Side-chain substitutions in a minibinder against a PAS/PAC sensor-containing diguanylate cyclase/phosphodiesterase

The target is a PAS/PAC sensor-containing diguanylate cyclase/phosphodiesterase from Enterobacteriaceae.

Target sequence: MYHSKKTGKGRTTWYDEALSDARQYQLNIENGIRQGLENEEFDVWYQPIVNADTLVMEGVEALLRWPRRPQGALPPDAFIGIAESSGLIYALGQFVLERACSELQPLDDLLLSVNISPAQFRDPEFESRVVQVLGRCHFPARRLQLEVTESYVLENPERGEVGH

Starting minibinder: MTFEYKQKTDRKLSKEEILEIIKEQLKQFIGEEFELIKDGDDIEEDSTYESDDYIAEEVIAFYDEDGELVIRAKISKL

Modelled complex:
């Protein structure tokens, strides 16, 4: 098998090579996310939410996980930011909401907390997508808490500024 | 569904202490009356607990990179 790197490296500077490597890594993760959604590589895990005074569990927080990634599991910190910048966060967010509402529906009257990225929240159709999921899952709206969270990878308050 | 509980400890807990914490966490998910139906031999090897309405499978406990005790289980309704 031949490696094209030998023919390509003569055309790049250190600056161009570093940018190409970073972009290639991002594209690999993006493609992995798309394949992972098709191949059921993602899952939702739950952490208890406990009342600080009574110590009784009131609900659970739904957390996105990628445990069945073929190259090895990745924590959310390693891929959520890429998903946000590439627009894949909408598909991942939909997956989380559908899975969590479906799995929590039959369990007593526990609250379900789902984290929403700012990009998802700004989607004009976000509310209608949530309502549709709740309807399909027969999940009462009073049990759902949506929390808007900061981006993991690009916590940059100057995102979108000219010159950045 | 997979549940994960984390607890900070000031020392490495014994197997008996960890089993007590596992049972306390399982009560919240599958109810107060349940029985062990598959023993993993070690806390890092999965065990299965069952109540009247729920089953907890792949119940394991381990210490993560930050030294916190992690208890993980798959819960489903019977």
């Amino acid at each position: 098998m031949y490696h094209s790197k030998k023919t390509g490296k003569g055309r790049t500077t250190w600056y161009d090579e570093a940018l190409s490597d970073a972009r290639q890594y991002q594209l690999n993760i993006e493609n992995g996310i798309r394949q992972g959604l098709e191949n059921e590589e993602f899952d939702v895990w739950y952490q208890p939410i406990v009342n600080a005074d009574t110590l009784v569990m009131e609900g659970v927080e739904a957390l996105l996980r990628w445990p069945r990634r073929p190259q090895g599991a990745l924590p959310p910190d390693a891929f959520i930011g890429i998903a946000e910048s590439s627009g894949l966060i909408y598909a991942l967010g939909q997956f989380v909401l559908e899975r969590a509402c479906s799995e929590l529906q039959p369990l007593d009257d526990l609250l379900l907390s789902v984290n929403i990225s700012p990009a998802q929240f700004r989607d004009p159709e976000f509310e209608s997508r949530v309502v549709q999921v709740l309807g399909r899952c027969h999940f009462p709206a009073r049990r759902l808490q949506l929390e808007v969270t900061e981006s993991y990878v690009l916590e940059n308050p100057e995102r979108g500024e000219v010159g950045h | 569904m997979t549940f994960e509980y984390k607890q900070k400890t000031d020392r490495k807990l014994s197997k008996e202490e960890i089993l007590e914490i596992i049972k306390e966490q399982l009560k919240q998910f599958i109810g107060e009356e349940f029985e062990l139906i598959k023993d993993g031999d070690d806390i890092e090897e999965d065990s299965t607990y069952e109540s009247d309405d729920y089953i907890a499978e792949e119940v394991i406990a381990f210490y993560d990179e930050d030294g916190e005790l992690v208890i993980r289980a798959k819960i489903s309704k019977l």

All structures and effects on binding described here are computed rather than measured.

1. The first variant is F3->D + R72->F. Binder F3, in the first strand, rests against target Y46 and V60, and binder R72, in the sixth, against target W45. The pair is predicted to be highly unfavorable for binding, so the starting design remains the incumbent. No reliable pose emerges. Placing a carboxylate against a nonpolar surface is a plausible cause, but neither substitution is tested alone.

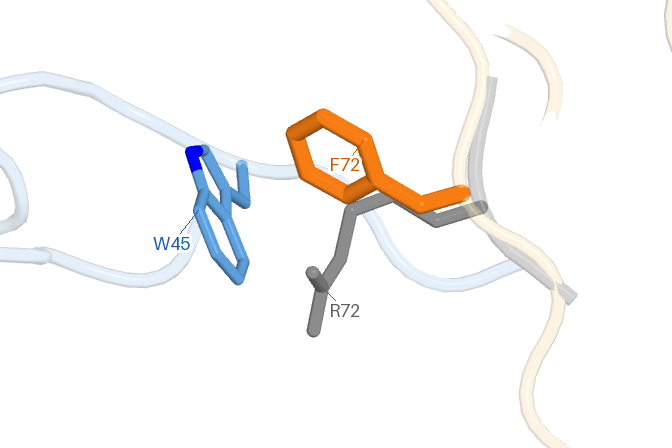
R72->F beside target W45, with the variant laid onto the earlier pose; the old side chain is gray, the new one orange and the target blue. Dashes in these pictures mark polar contacts in a single prediction; a bond that most other predictions lack is treated as absent in the text.

2. Q28->I alters a residue in the binder's first helix that lies against target M57. The computed call is much better, and the variant becomes the incumbent. I28 still meets M57, while binder F29 leaves it for target L107 and L110, and binder E4 gains a hydrogen bond to target Q47. The benefit may owe more to these adjustments than to isoleucine's own contact.

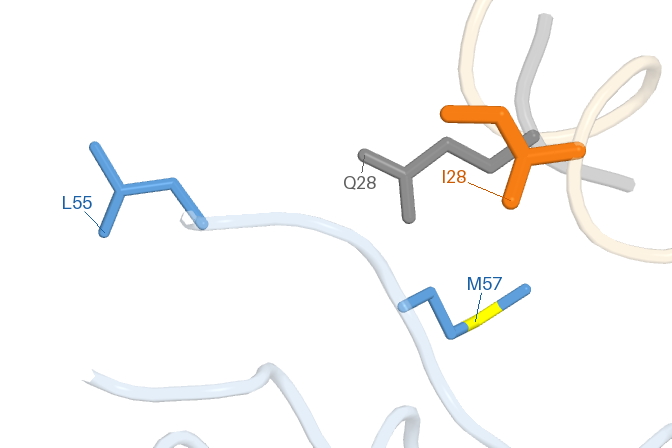
Q28->I with target L55 and M57.

3. I28->V + R72->I changes the binder residues touching target M57 and W45, respectively. The modelled interaction is essentially undisturbed, and the incumbent stays. Both contacts persist, suggesting that shorter aliphatic groups suffice here and that the arginine's charge is dispensable.

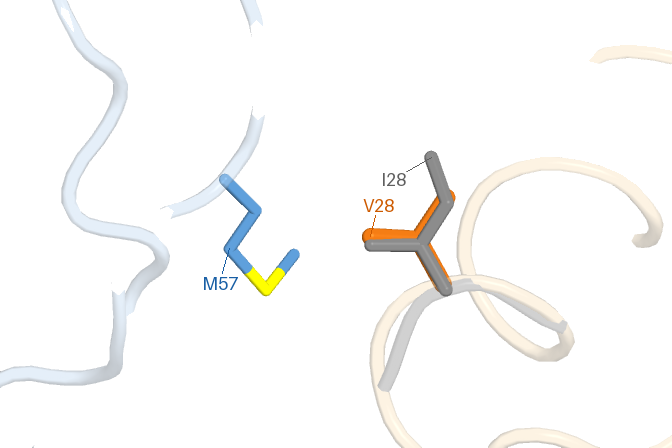
I28->V with target M57.

4. L78->K replaces the binder's last residue, which has no lasting contact with the target. Versus the incumbent, the variant is predicted to bind about equally well and is not adopted. The lysine finds no partner either, which probably explains the indifference.

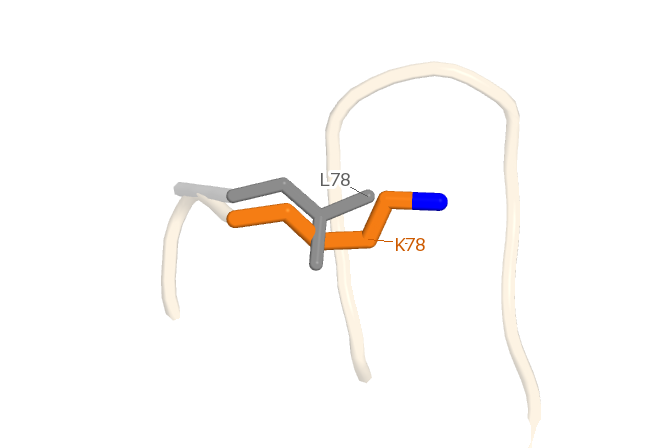
L78->K, with no target residue near enough to draw.

5. E4->N shortens and neutralizes a first-strand residue that lies against target W45, hydrogen-bonds to target Q47 and pairs its backbone with that of target Y46. The binder is now expected to bind much less readily, and E4 is retained. The complex cannot be modelled with confidence. Since asparagine could form the same backbone bond, the loss likely reflects glutamate's reach, charge or better fit to a strand.

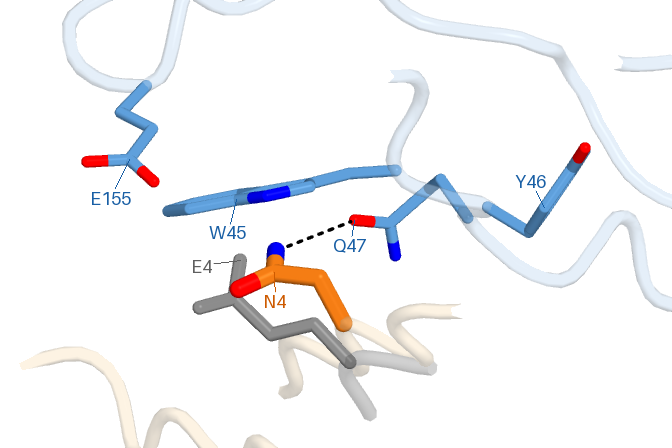
E4->N with target W45, Y46, Q47 and E155.

6. L19->I moves a side-chain branch at a first-helix position without persistent target contact. It leaves the design an about equally good binder in the prediction, and the incumbent stands. I19 also stays out of the interface, and the helix apparently accepts either isomer.

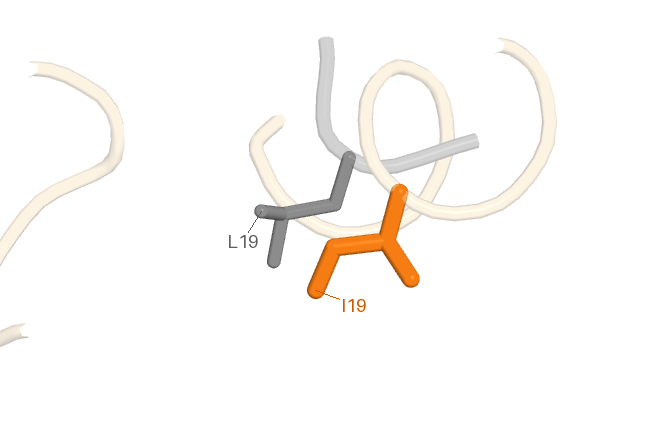
L19->I, with no target residue in drawing range.

7. F3->L + F29->V removes two aromatic rings. In the incumbent, binder F3 touches target P48, while binder F29, on the first helix, sits among target Y46, V60, L107 and L110. The pair is predicted to be unfavorable for binding and is dropped. L3 keeps its contact, but V29 meets target P48 and M57 instead of the former cluster. Valine may be too short to fill that hydrophobic site, although L3 could share the blame.

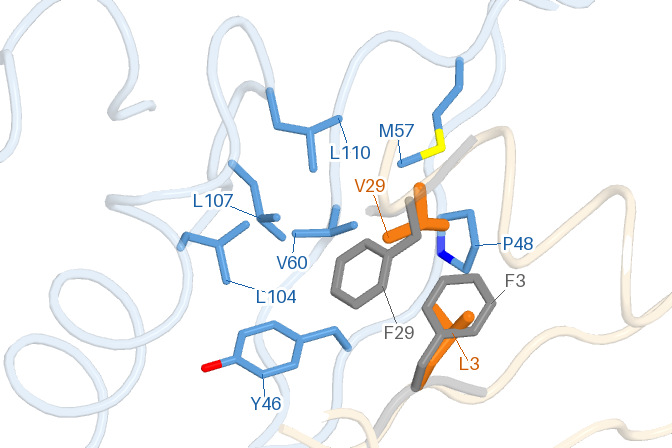
F3->L + F29->V with target Y46, P48, M57, V60, L104, L107 and L110.

8. F3->W enlarges the binder ring that rests on target P48. The computed call is much worse, so F3 stays. W3 only grazes target Y46, and binder Y54 now settles against target L107. The indole is probably too bulky to sit where the phenyl ring does.

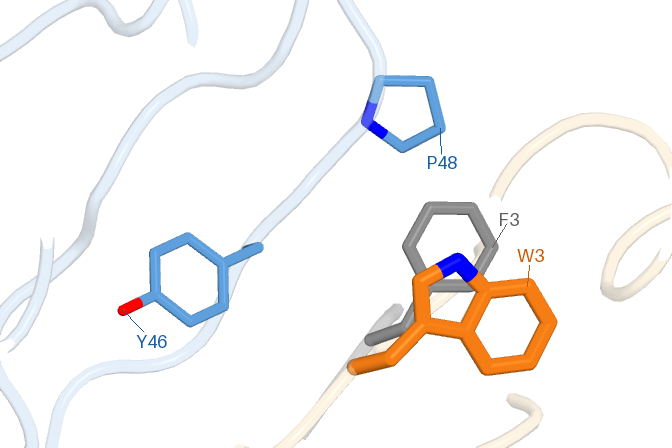
F3->W with target Y46 and P48.

9. K74->E reverses a charge in the binder's sixth strand, at a position with no stable target contact. Due to this substitution, the modelled interaction is undermined, and K74 is kept. E74 makes no stable contact either, so the contacts do not explain the result.

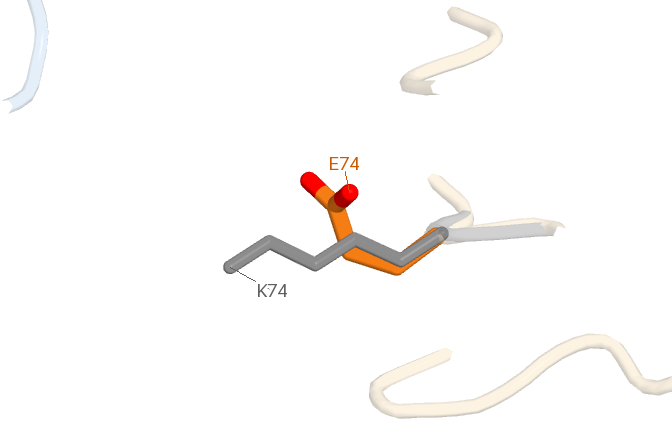
K74->E, with no target residue close enough to show.

10. I21->L + I28->Q alters the first helix, where I21 has no regular target partner and I28 touches target M57. Versus the incumbent, the variant is predicted to bind far worse and is discarded. L21 remains uninvolved, and Q28 only brushes M57. Binder F29 returns from target L107 and L110 to M57, and binder E4 loses its bond to target Q47, although binder M1 and Y54 pick up target L104 and L107, respectively. This reversal of variant 2 implicates position 28.

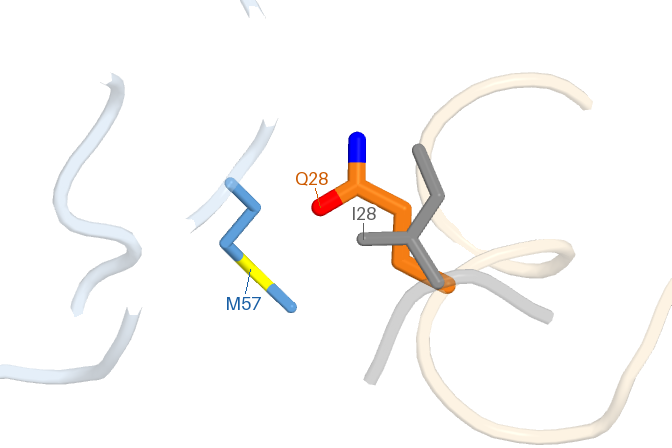
I28->Q with target M57.

11. K6->I + I28->L replaces a first-strand lysine that skims target Q47 and E155, together with the isoleucine on target M57. The binder is now expected to bind much more readily and becomes the incumbent. I6 lightly touches Q47, L28 stays on M57, and binder F29 adds M57 to its contacts. Isoleucine's preference for strands and leucine's for helices could each help, but their shares are unresolved.

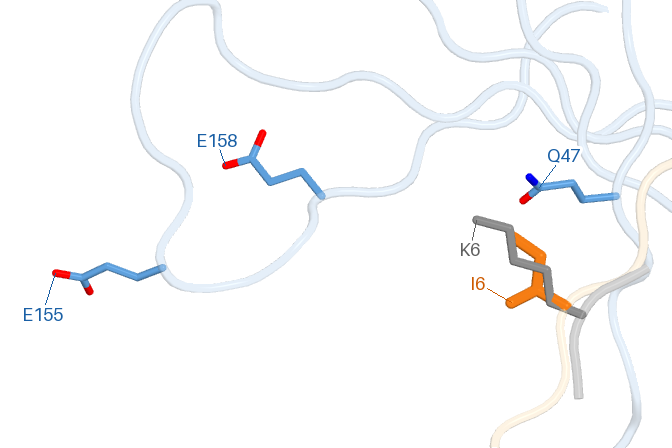
K6->I with target Q47, E155 and E158.

12. L28->Q + Y54->W changes the leucine on target M57 and a fourth-strand tyrosine that grazes target P106 and L107. The pair leaves the design a stronger predicted binder and is carried forward. Q28 now lies against target V56 and M57 and hydrogen-bonds to the M57 backbone, while W54 rests on L107. Glutamine fares poorly in variant 10, so its value seems to depend on whether the surrounding residues position its amide to bond.

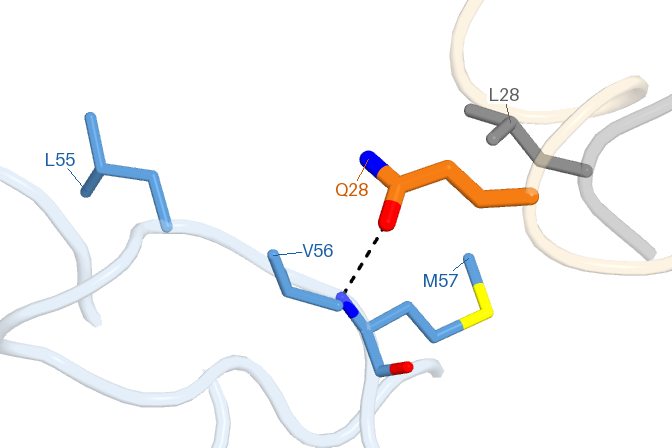
L28->Q with target L55, V56 and M57.

13. D53->N removes a charge from a binder loop residue without lasting target contact. It is predicted to be roughly neutral for binding and is not kept. N53 is likewise unengaged, suggesting that this charge matters little.

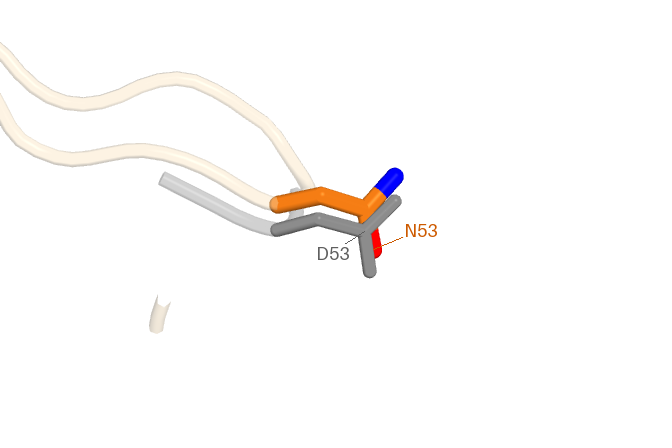
D53->N, with no target residue near enough to appear.

14. I6->Y + Q28->I replaces the isoleucine that skims target Q47 and the glutamine that engages target V56 and M57. The computed call is much worse, and the incumbent holds. Y6 presses against Q47, but I28 touches only M57, without the hydrogen bond, and binder F3 loses its own contact with M57. Given variant 2, either the preference at position 28 has changed with its surroundings or the tyrosine is costly, and both may be true.

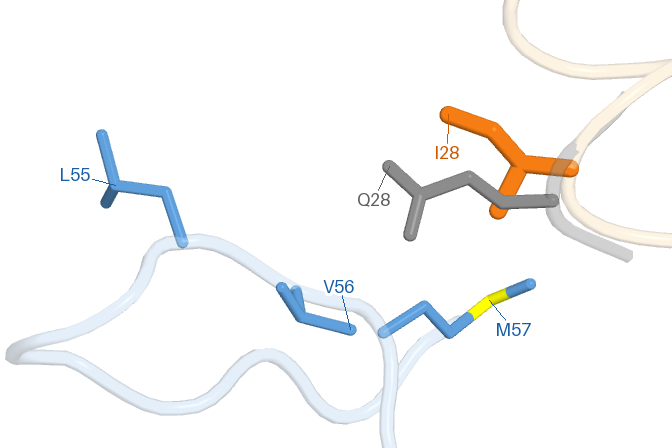
Q28->I with target L55, V56 and M57.

15. M1->T + Q28->Y changes the start of the first strand, which lies on target Y46 and E103, and the glutamine bonded to target M57. Due to the pair, the modelled interaction is severely undermined, and the variant is rejected. With no dependable pose, the cause is uncertain: threonine may lack methionine's reach, or tyrosine may crowd the target loop around M57.

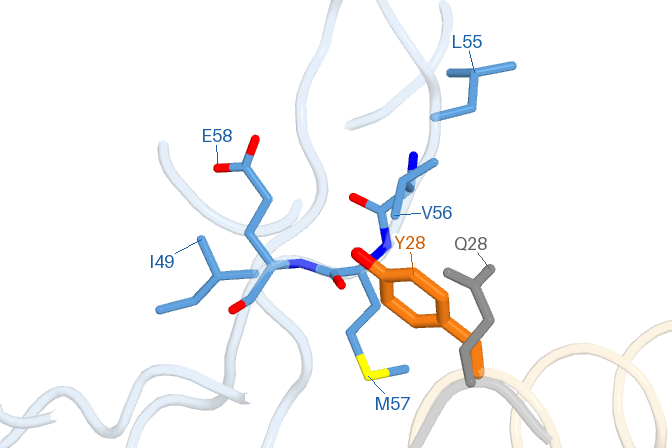
Q28->Y laid onto the earlier pose, with target I49, L55, V56, M57 and E58.

16. F29->Q + I30->M alters neighbors in the first helix. F29 contacts target Y46, M57, V60, L107 and L110, and I30 contacts L107. Versus the incumbent, the variant is predicted to bind far worse and is set aside. The pose shifts, with Q29 against target P48 and M57 and M30 scarcely reaching L107. Binder F3 trades P48 and M57 for Y46, binder M1 gains L107, and binder E4 loses its bond to target Q47. As in variant 7, loss of the ring at position 29 is the likely cause, though neither variant isolates it.

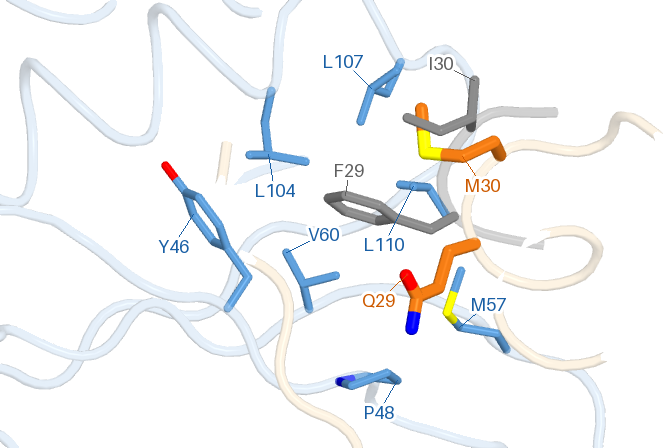
F29->Q + I30->M with target Y46, P48, M57, V60, L104, L107 and L110.

17. Y5->F removes the hydroxyl from a first-strand ring lying on target P48. The binder is expected to bind much as before, and Y5 stays. F5 keeps the contact, which suggests that the ring supplies it and the hydroxyl adds little.

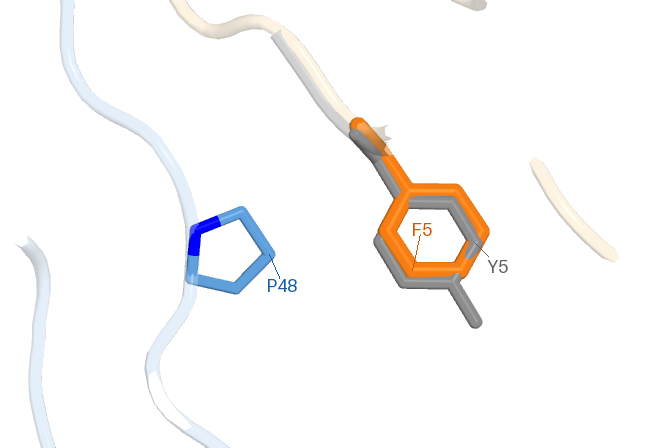
Y5->F with target P48.

18. K8->H + Q28->S changes a loop lysine that brushes target H164 and the glutamine against target V56 and M57. The pair leaves the design an about equally good predicted binder, and the incumbent is retained. H8 has no steady partner, and S28 touches M57 without the backbone hydrogen bond. That bond therefore appears dispensable, and its loss alone is unlikely to explain variant 14.

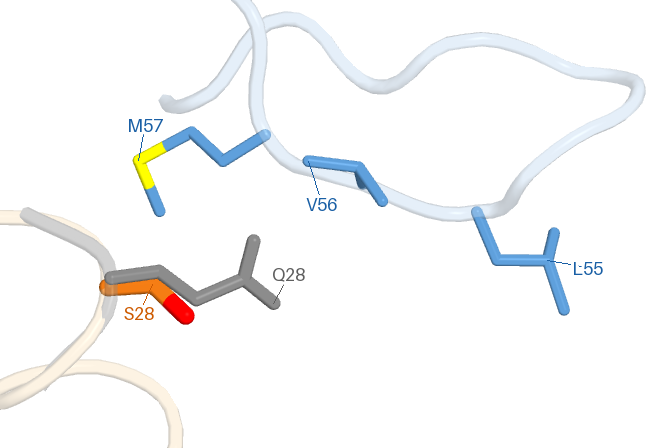
Q28->S with target L55, V56 and M57.

The best design overall is variant 12: MTFEYIQKTDRKLSKEEILEIIKEQLKQFIGEEFELIKDGDDIEEDSTYESDDWIAEEVIAFYDEDGELVIRAKISKL

Because position 28 returns to glutamine, this design differs from the start only by K6->I + Y54->W. It is predicted to bind far better than the starting design, with a confidently modelled interface.

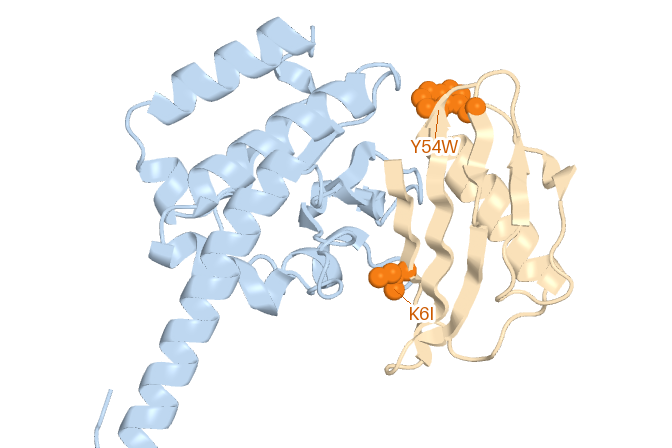
The final complex, with the target pale blue, the binder pale orange and the side chains changed by K6->I + Y54->W as orange spheres.

The predictions favor a binder whose first strand pairs with the target backbone at Y46, through binder T2 and E4. Both also lie against target W45, and position 4 favors glutamate, which reaches target Q47. Binder M1 covers target Y46 and E103, while target P48 is well served by phenylalanine at position 3 and either tyrosine or phenylalanine at position 5. Isoleucine at position 6 and tryptophan at position 54 are favored together.

On the first helix, the predictions favor phenylalanine at position 29, set among target Y46, M57, V60, L107 and L110, with binder I30 and W54 adding nonpolar cover for L107. Position 28 adjoins target M57, and its preference appears to depend on context: aliphatic residues do well in the earlier designs, glutamine or serine alongside I6 and W54. Position 72 appears to accept arginine or isoleucine against target W45.

The single substitutions to avoid are F3->W, E4->N and K74->E. On the less direct evidence of paired substitutions, the predictions also disfavor a small or polar residue at position 29, aspartate at 3, threonine at 1 and tyrosine at 6 or 28.